# Side-chain swaps in a minibinder against a DUF192 protein

The target was a DUF192 domain-containing protein from Gemmatimonadota, possibly a single domain of a longer chain. Its site comprised a helix bearing aromatic, leucine and arginine side chains, together with neighbouring loops. The binder was a 64-residue minibinder with three helices. All structures and binding outcomes came from computation, with nothing measured.

Target sequence: MKLVTVTNRARGAQLGHRVEVADGFWTRLRGLLGRKGLDTGGGLLLTPCRGVHMMGMRFALDVLLLDGGRRVVGMYRDLAPGKRTRLHGEARHALELPAGTIERTGTREGDELTW

Starting binder: DPDIEELANEQVDYLIKENPNITLEEVIEEVEEYLELYVPDFDEEESEEFLEAVRKVFEEKKKQ

The two are predicted to dock like this:
């Protein structure tokens, strides 16, 4: 799977440097199922995607929903297994990161990300 | 695709665990919501393929 570095341009902070890209039908549906966690610097970028459901997950995640300009339009800290976001109609990407990443980086709604 | 049946089993198992009396109609509704989140670009053929796999898996599990 392709790897990218995701940076918060607004904060000058790196969100992850080994972020996997899920851009296919089946890779998006698979997500992180079967994994026990994310390594430091890891994550999953789902594109296109309008929300996240933690169905069958083993660990919590920080989740960001991003619009077509790669700006944060939704934030979910420490989203637990079995929980879900709402559907974000303006979202074009979802970014799944280790829990605590939003706090560590100071990421806020409206921030522009790059990858 | 070797992942389609595996994913269908995982989703159906999860849904039955959450609601042991869940009906096929309710399973399809939950899966359709999941697809709306993850595949907003909608590929009707792939979505129908997955929903068909979900139906088959659910029917097999209810026979047991």

Each step was built on the best design so far, the current lead, and compared with it. Swaps always refer to binder residues.

## 1. Y14->F

Y14, in helix 1, rested against target M55. With Y14->F, the binder was predicted to be about as tight as the starting design, which remained the lead. F14 kept M55 and also reached target G56 and G82, so the hydroxyl appeared dispensable.

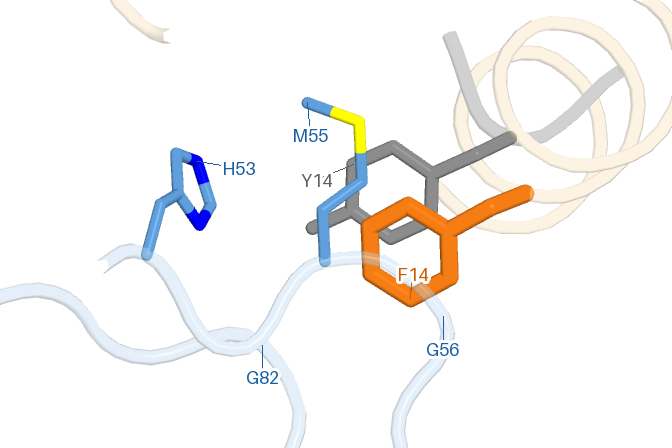
Y14->F beside target H53, M55, G56 and G82, with the old side chain gray, the new one orange and target residues blue. These views use one predicted model apiece and draw its polar contacts as dashes; some don't hold up in repeat predictions, and the text doesn't count them.

## 2. I4->A

I4, early in helix 1, lay against target W26. Once I4->A was made, the modelled interaction strengthened, and the swap was kept. A4 still touched W26, now joined by binder D3 and L7. The smaller side chain may have let the helix settle closer to the indole ring.

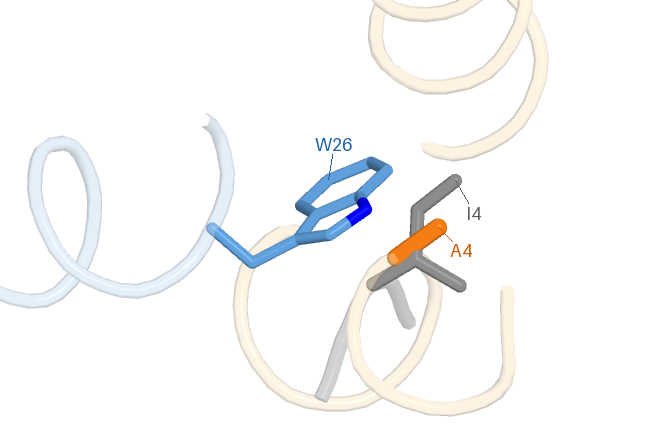
I4->A beside target W26.

## 3. D1->N/L35->I/F50->L

The N-terminal D1 hydrogen-bonded to target W26, L35 in helix 2 met target F25 and L29, and F50 in helix 3 covered target W26 and L29. With all three swapped, binding was expected to persist roughly unchanged, and the lead stood. N1 and I35 only grazed the target, and L50 retained just W26. New contacts from binder Y38 and V39 to target R28 may have compensated.

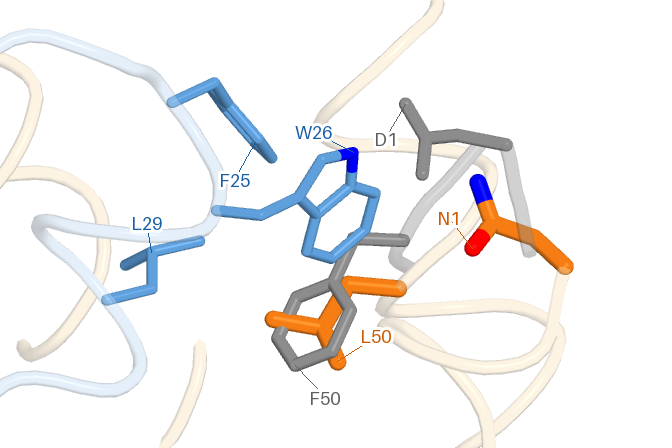
F50->L and D1->N near target F25, W26 and L29.

## 4. E10->Y/Y38->L

E10 in helix 1 touched target L33. Y38 in helix 2 lay among target L46, C49 and V52, with hydrogen bonds to R28 and the H53 backbone. The variant's predicted affinity came out ahead, making it the current lead. Y10 kept L33, L38 turned to target R28 and L29, and binder Y14 gained a hydrogen bond to the target G82 backbone. Either swap could have been responsible, but the hydrogen bonds of Y38 seemed expendable.

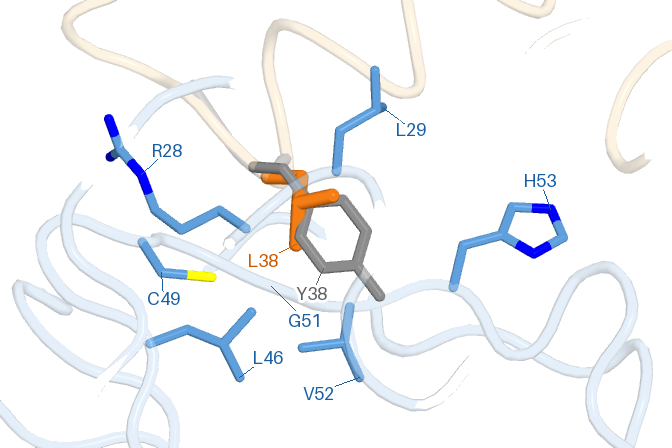
Y38->L among target R28, L29, L46, C49, V52 and H53.

## 5. E36->G/E49->D

E36 in helix 2 leaned on target L87, and E49 in helix 3 on target W26. Relative to the current lead, the pair made the computed interaction weaker and was dropped. Neither shorter residue kept a lasting contact. Glycine may also have destabilised helix 2.

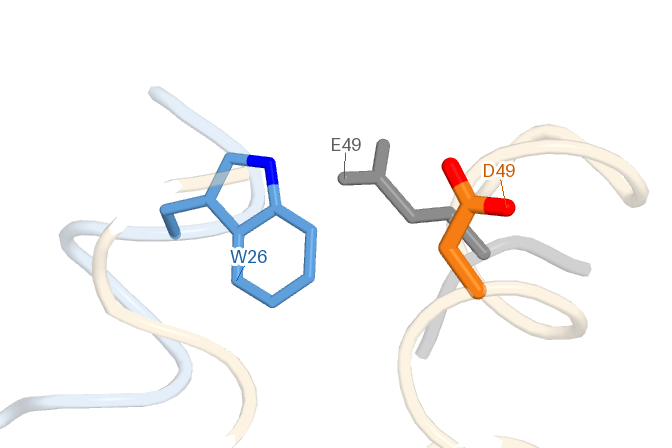
E49->D near target W26.

## 6. E6->D/L37->P/E46->Y

E6 in helix 1 formed a salt bridge with target R30, and E46 in helix 3 touched target F25. L37 in helix 2 made backbone hydrogen bonds to target R50 and G51 and reached L87. The resulting binder was predicted to be looser and was discarded. Y46 added target W26, but D6 lost the salt bridge. P37 lost L87 and the G51 hydrogen bond, consistent with proline having no amide hydrogen.

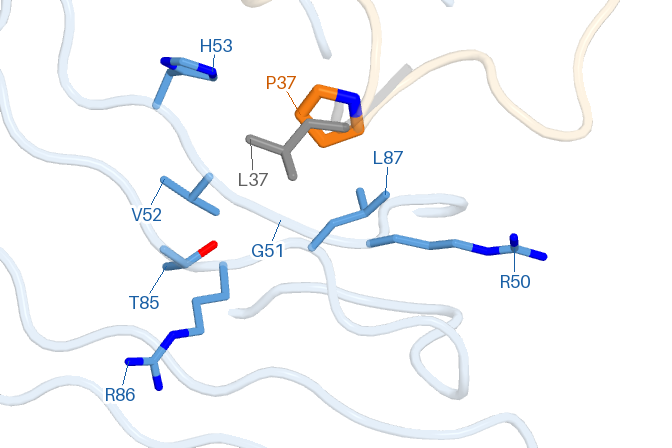
L37->P beside target R50, G51, V52 and L87.

## 7. E30->H/Y34->F/F50->R

In helix 2, E30 had no lasting contact and Y34 lay against target L29 and H53. F50 covered target F25, W26 and L29. Once the swaps were made, the modelled interaction was severely undermined, and the lead stood. H30 stayed unengaged, F34 added target M55, and R50 merely brushed L29. Placing a charge against this hydrophobic patch was a plausible cause, though it was not tested alone.

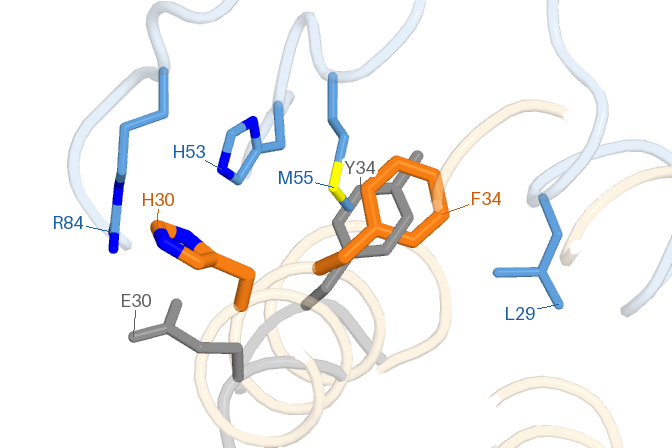
Y34->F and E30->H near target L29, H53, M55 and R84.

## 8. L7->F/Y14->F/L35->Q

L7 in helix 1 touched target L29 and R30. Y14 met target M55 and hydrogen-bonded to the G82 backbone, while L35 touched target F25. With these swaps, binding was expected to weaken, and none was kept. F7 added target W26, F14 lost the hydrogen bond, and Q35 still met F25. Since Y14->F had been neutral earlier, bulk at position 7 or polarity at 35 seemed likelier causes.

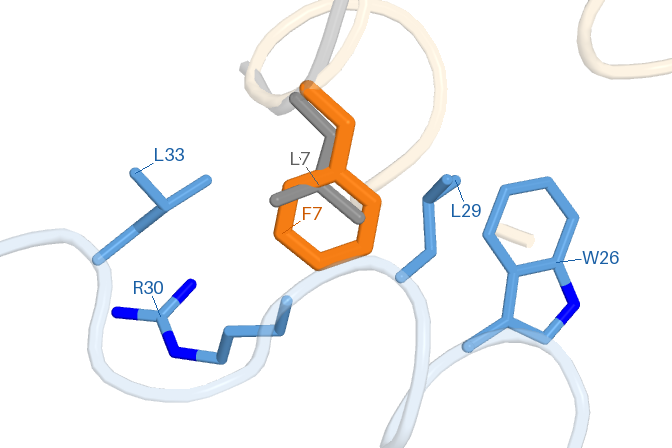
L7->F beside target W26, L29, R30 and L33.

## 9. E6->Y/E30->D/F50->I

E6 paired with target R30, E30 was unengaged, and F50 covered target F25, W26 and L29. The variant's predicted affinity came out far behind, and it was set aside. D30 gained a salt bridge to target R84, but Y6 could only lie against R30, and I50 lost F25. The missing charge pair may have mattered, as may the branched shape of isoleucine.

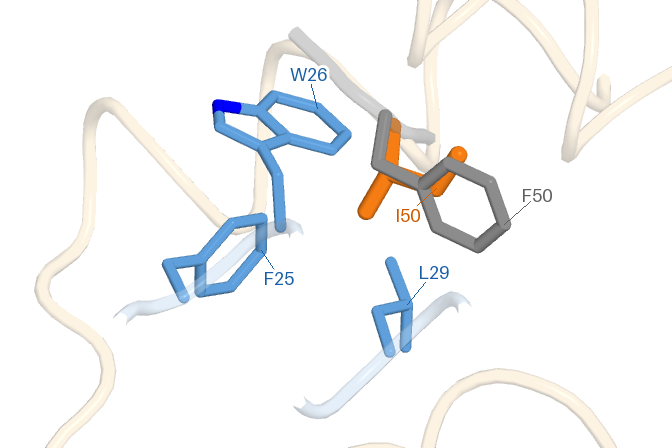
F50->I beside target F25, W26 and L29.

## 10. D1->N/E46->H

D1 rested on target W26 and E46 on target F25. Relative to the current lead, the pair made the computed interaction stronger, and both swaps were carried forward. N1 kept W26, H46 spanned both rings, and binder D43 reached F25. Removing negative charge beside these aromatics may have helped, though the two effects were not separated.

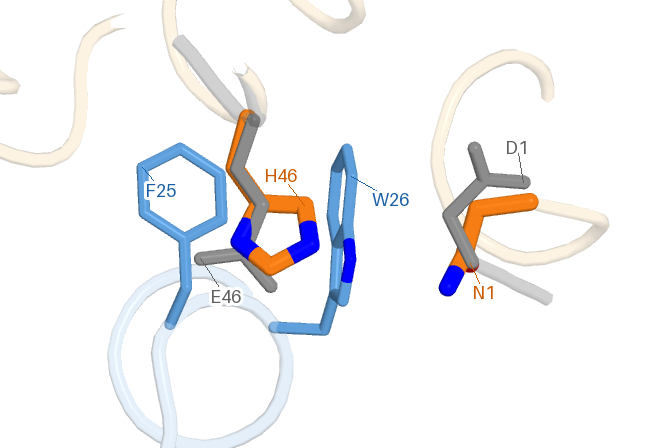
E46->H and D1->N beside target F25 and W26.

## 11. Y14->F/L35->I

Y14 touched target M55 and G82, and L35 touched target F25. The resulting binder was predicted to be about as tight as the current lead, which was retained. F14 added target G56, while I35 left F25 and only skimmed target L29. Both positions appeared to tolerate conservative swaps.

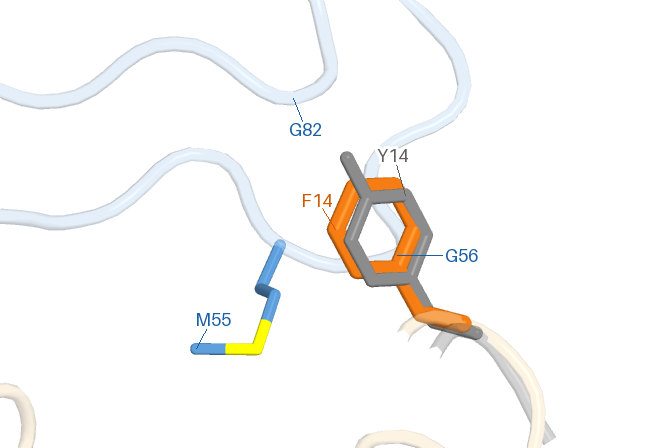
Y14->F beside target M55, G56 and G82.

## 12. L37->H

L37 hydrogen-bonded through its backbone to target R50 and G51, and lay against G51, H53 and L87. Once L37->H was made, the modelled interaction was undermined, and leucine stayed. H37 preserved the backbone bonds but lost H53, and binder L38 lost target V52. The side chain itself therefore seemed to matter, with leucine fitting better than a polar ring.

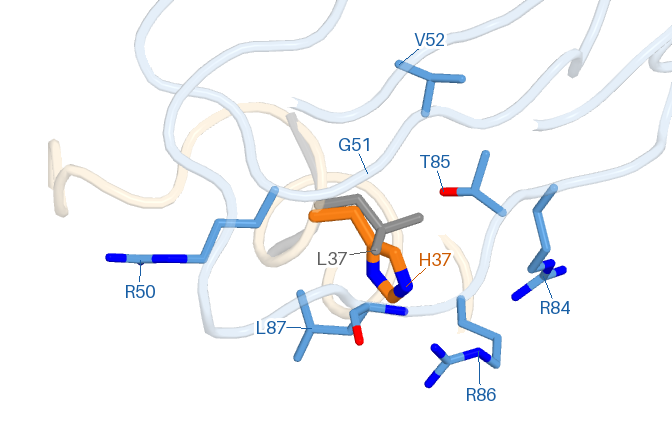
L37->H beside target R50, G51, V52 and L87.

## 13. Y10->D

Y10 rested against target L33. With Y10->D, binding was expected to remain about the same, and the lead was unchanged. D10 made no lasting contact and binder Y34 lost target L29, while binder L38 gained target H53. The ring at position 10 apparently contributed little.

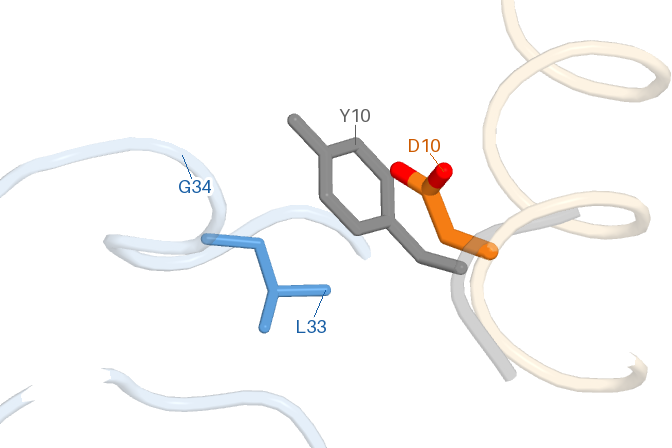
Y10->D near target L33 and G34.

## 14. L7->Y/Y34->M/P40->N

L7 touched target L29 and R30, and Y34 hydrogen-bonded to the target L29 backbone. P40, in the loop after helix 2, lay along target P48, C49 and R50. The variant's predicted affinity came out behind, and it was dropped. Y7 added target W26, M34 lost the hydrogen bond, and N40 shifted to target F25 and R28. Binder D3 also lost its salt bridge to R30. Any of these changes could have contributed.

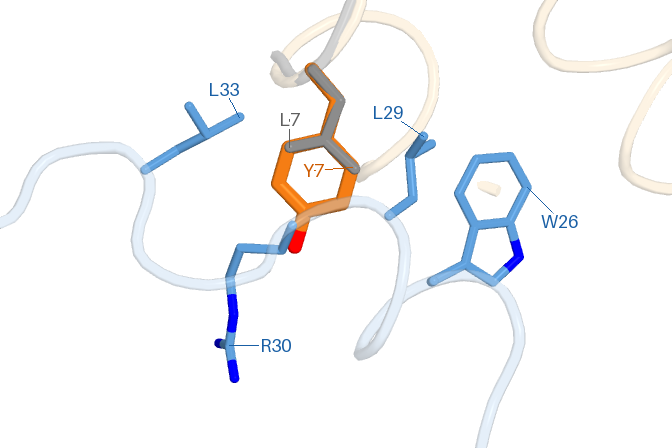
L7->Y beside target W26, L29, R30 and L33.

## 15. L35->I/E36->L/F42->A

L35 touched target F25, E36 leaned on target L87, and the loop residue F42 had no lasting contact. Relative to the current lead, the swaps made the computed interaction stronger, and all were kept. I35 made only marginal contact, L36 kept L87, and A42 reached F25. Because L35->I had appeared in neutral variants, the gain more likely came from pairing leucine with leucine or from trimming the loop's bulk.

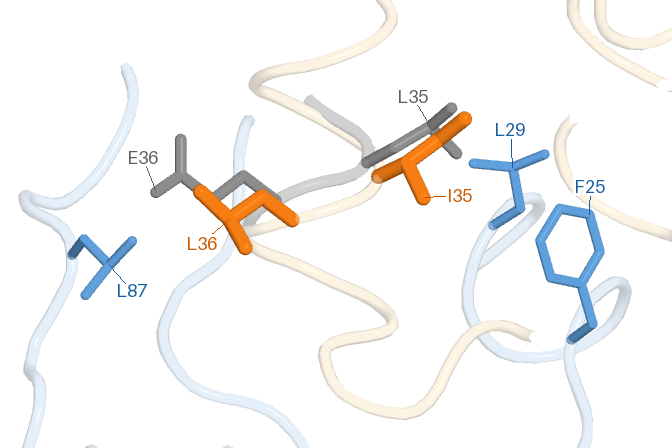
L35->I and E36->L near target F25, L29 and L87.

## 16. Y10->L/Y14->F/F50->M

Y10 touched target L33, Y14 met target M55 and G82, and F50 covered target F25, W26 and L29. The resulting binder was predicted to be tighter and became the current lead. L10 kept L33, F14 added target G56 and P81, and M50 held W26 and L29. Binder E30 now hydrogen-bonded to target H53, and binder E33 lay against target R84. The swaps may jointly have improved the fit along the target's loops.

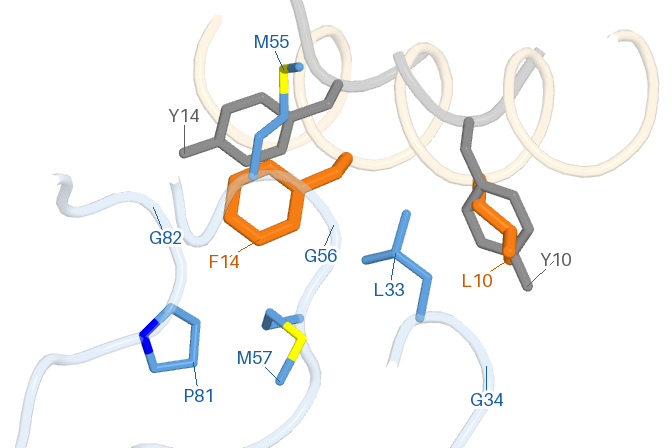
Y14->F and Y10->L near target L33, M55, G56, P81 and G82.

## 17. L38->A/E49->A

L38 sat among target L46, V52 and H53, and E49 touched target W26. Once both were shortened, the modelled interaction was roughly preserved, and the lead stood. Each alanine made only glancing contact. The contacts did not explain why these losses cost so little.

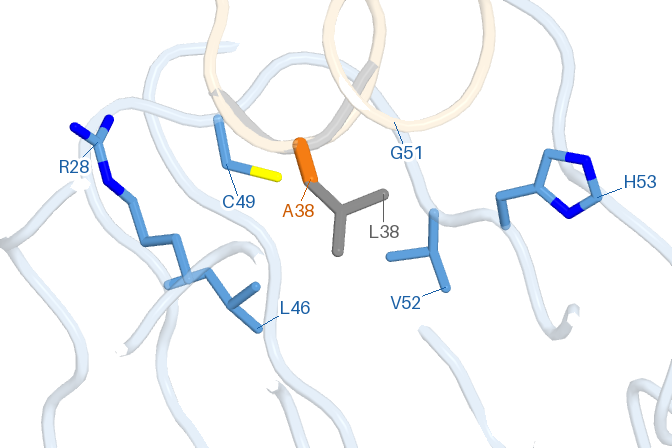
L38->A among target R28, L46, C49, G51, V52 and H53.

## 18. E6->W/L37->E/V39->W

E6 paired with target R30, and L37 held target R50, G51 and L87. V39, just after helix 2, touched target F25 and R28. With these swaps, binding was expected to weaken sharply, and they were discarded. W6 lay against target R30 and L33 without a salt bridge, and W39 added target L29 and C49. E37 lost its backbone bonds, and binder L38 took over the one to R50, suggesting that the segment had slipped out of register.

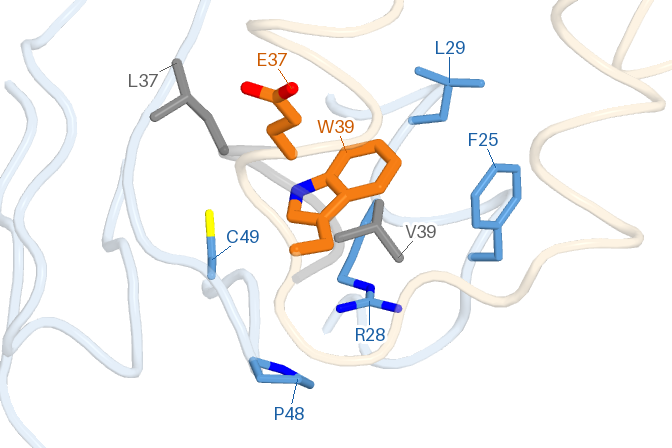
L37->E and V39->W near target F25, R28, L29, P48 and C49, with the old binder laid onto the new pose.

## The final design and the target's preferences

The best design came from step 16 and carried D1->N/I4->A/E10->L/Y14->F/L35->I/E36->L/Y38->L/F42->A/E46->H/F50->M. It was predicted to bind far better than the start, with a confidently modelled interface.

Final binder: NPDAEELANLQVDFLIKENPNITLEEVIEEVEEYILLLVPDADEEHSEEMLEAVRKVFEEKKKQ

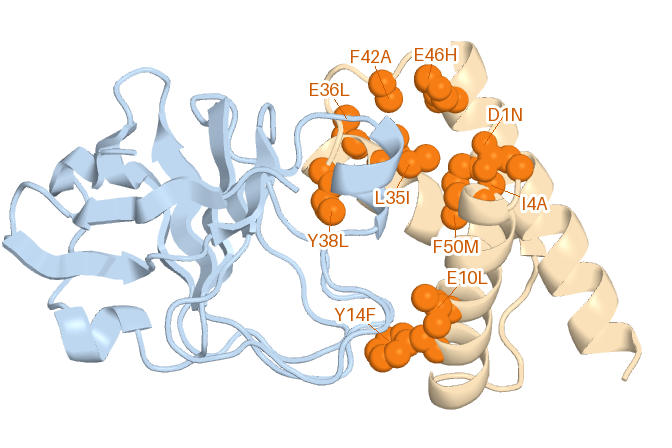
The final complex, with the target pale blue, the binder pale orange and side chains that differ from the start as orange spheres.

The predictions favored mostly uncharged cover for target F25, W26 and L29: alanine at binder positions 4 and 42, leucine at 7, histidine at 46 and methionine at 50. Along the target's loops, they favored L37 with its backbone bonds to R50 and G51, L36 against L87, and an aromatic at 14 against M55. Y34 and P40 remained in place, and binder acids met the target's arginines: D3 and E6 at R30, E30 and E33 at R84, and D41 at R28. Positions 10 and 38 were comparatively tolerant.

Only the benefit of I4->A and the cost of L37->H were isolated, so the other preferences remained tentative. On balance, the predictions argued against replacing E6, L37 or Y34, and against aromatics at 7, glycine at 36, and arginine or isoleucine at 50.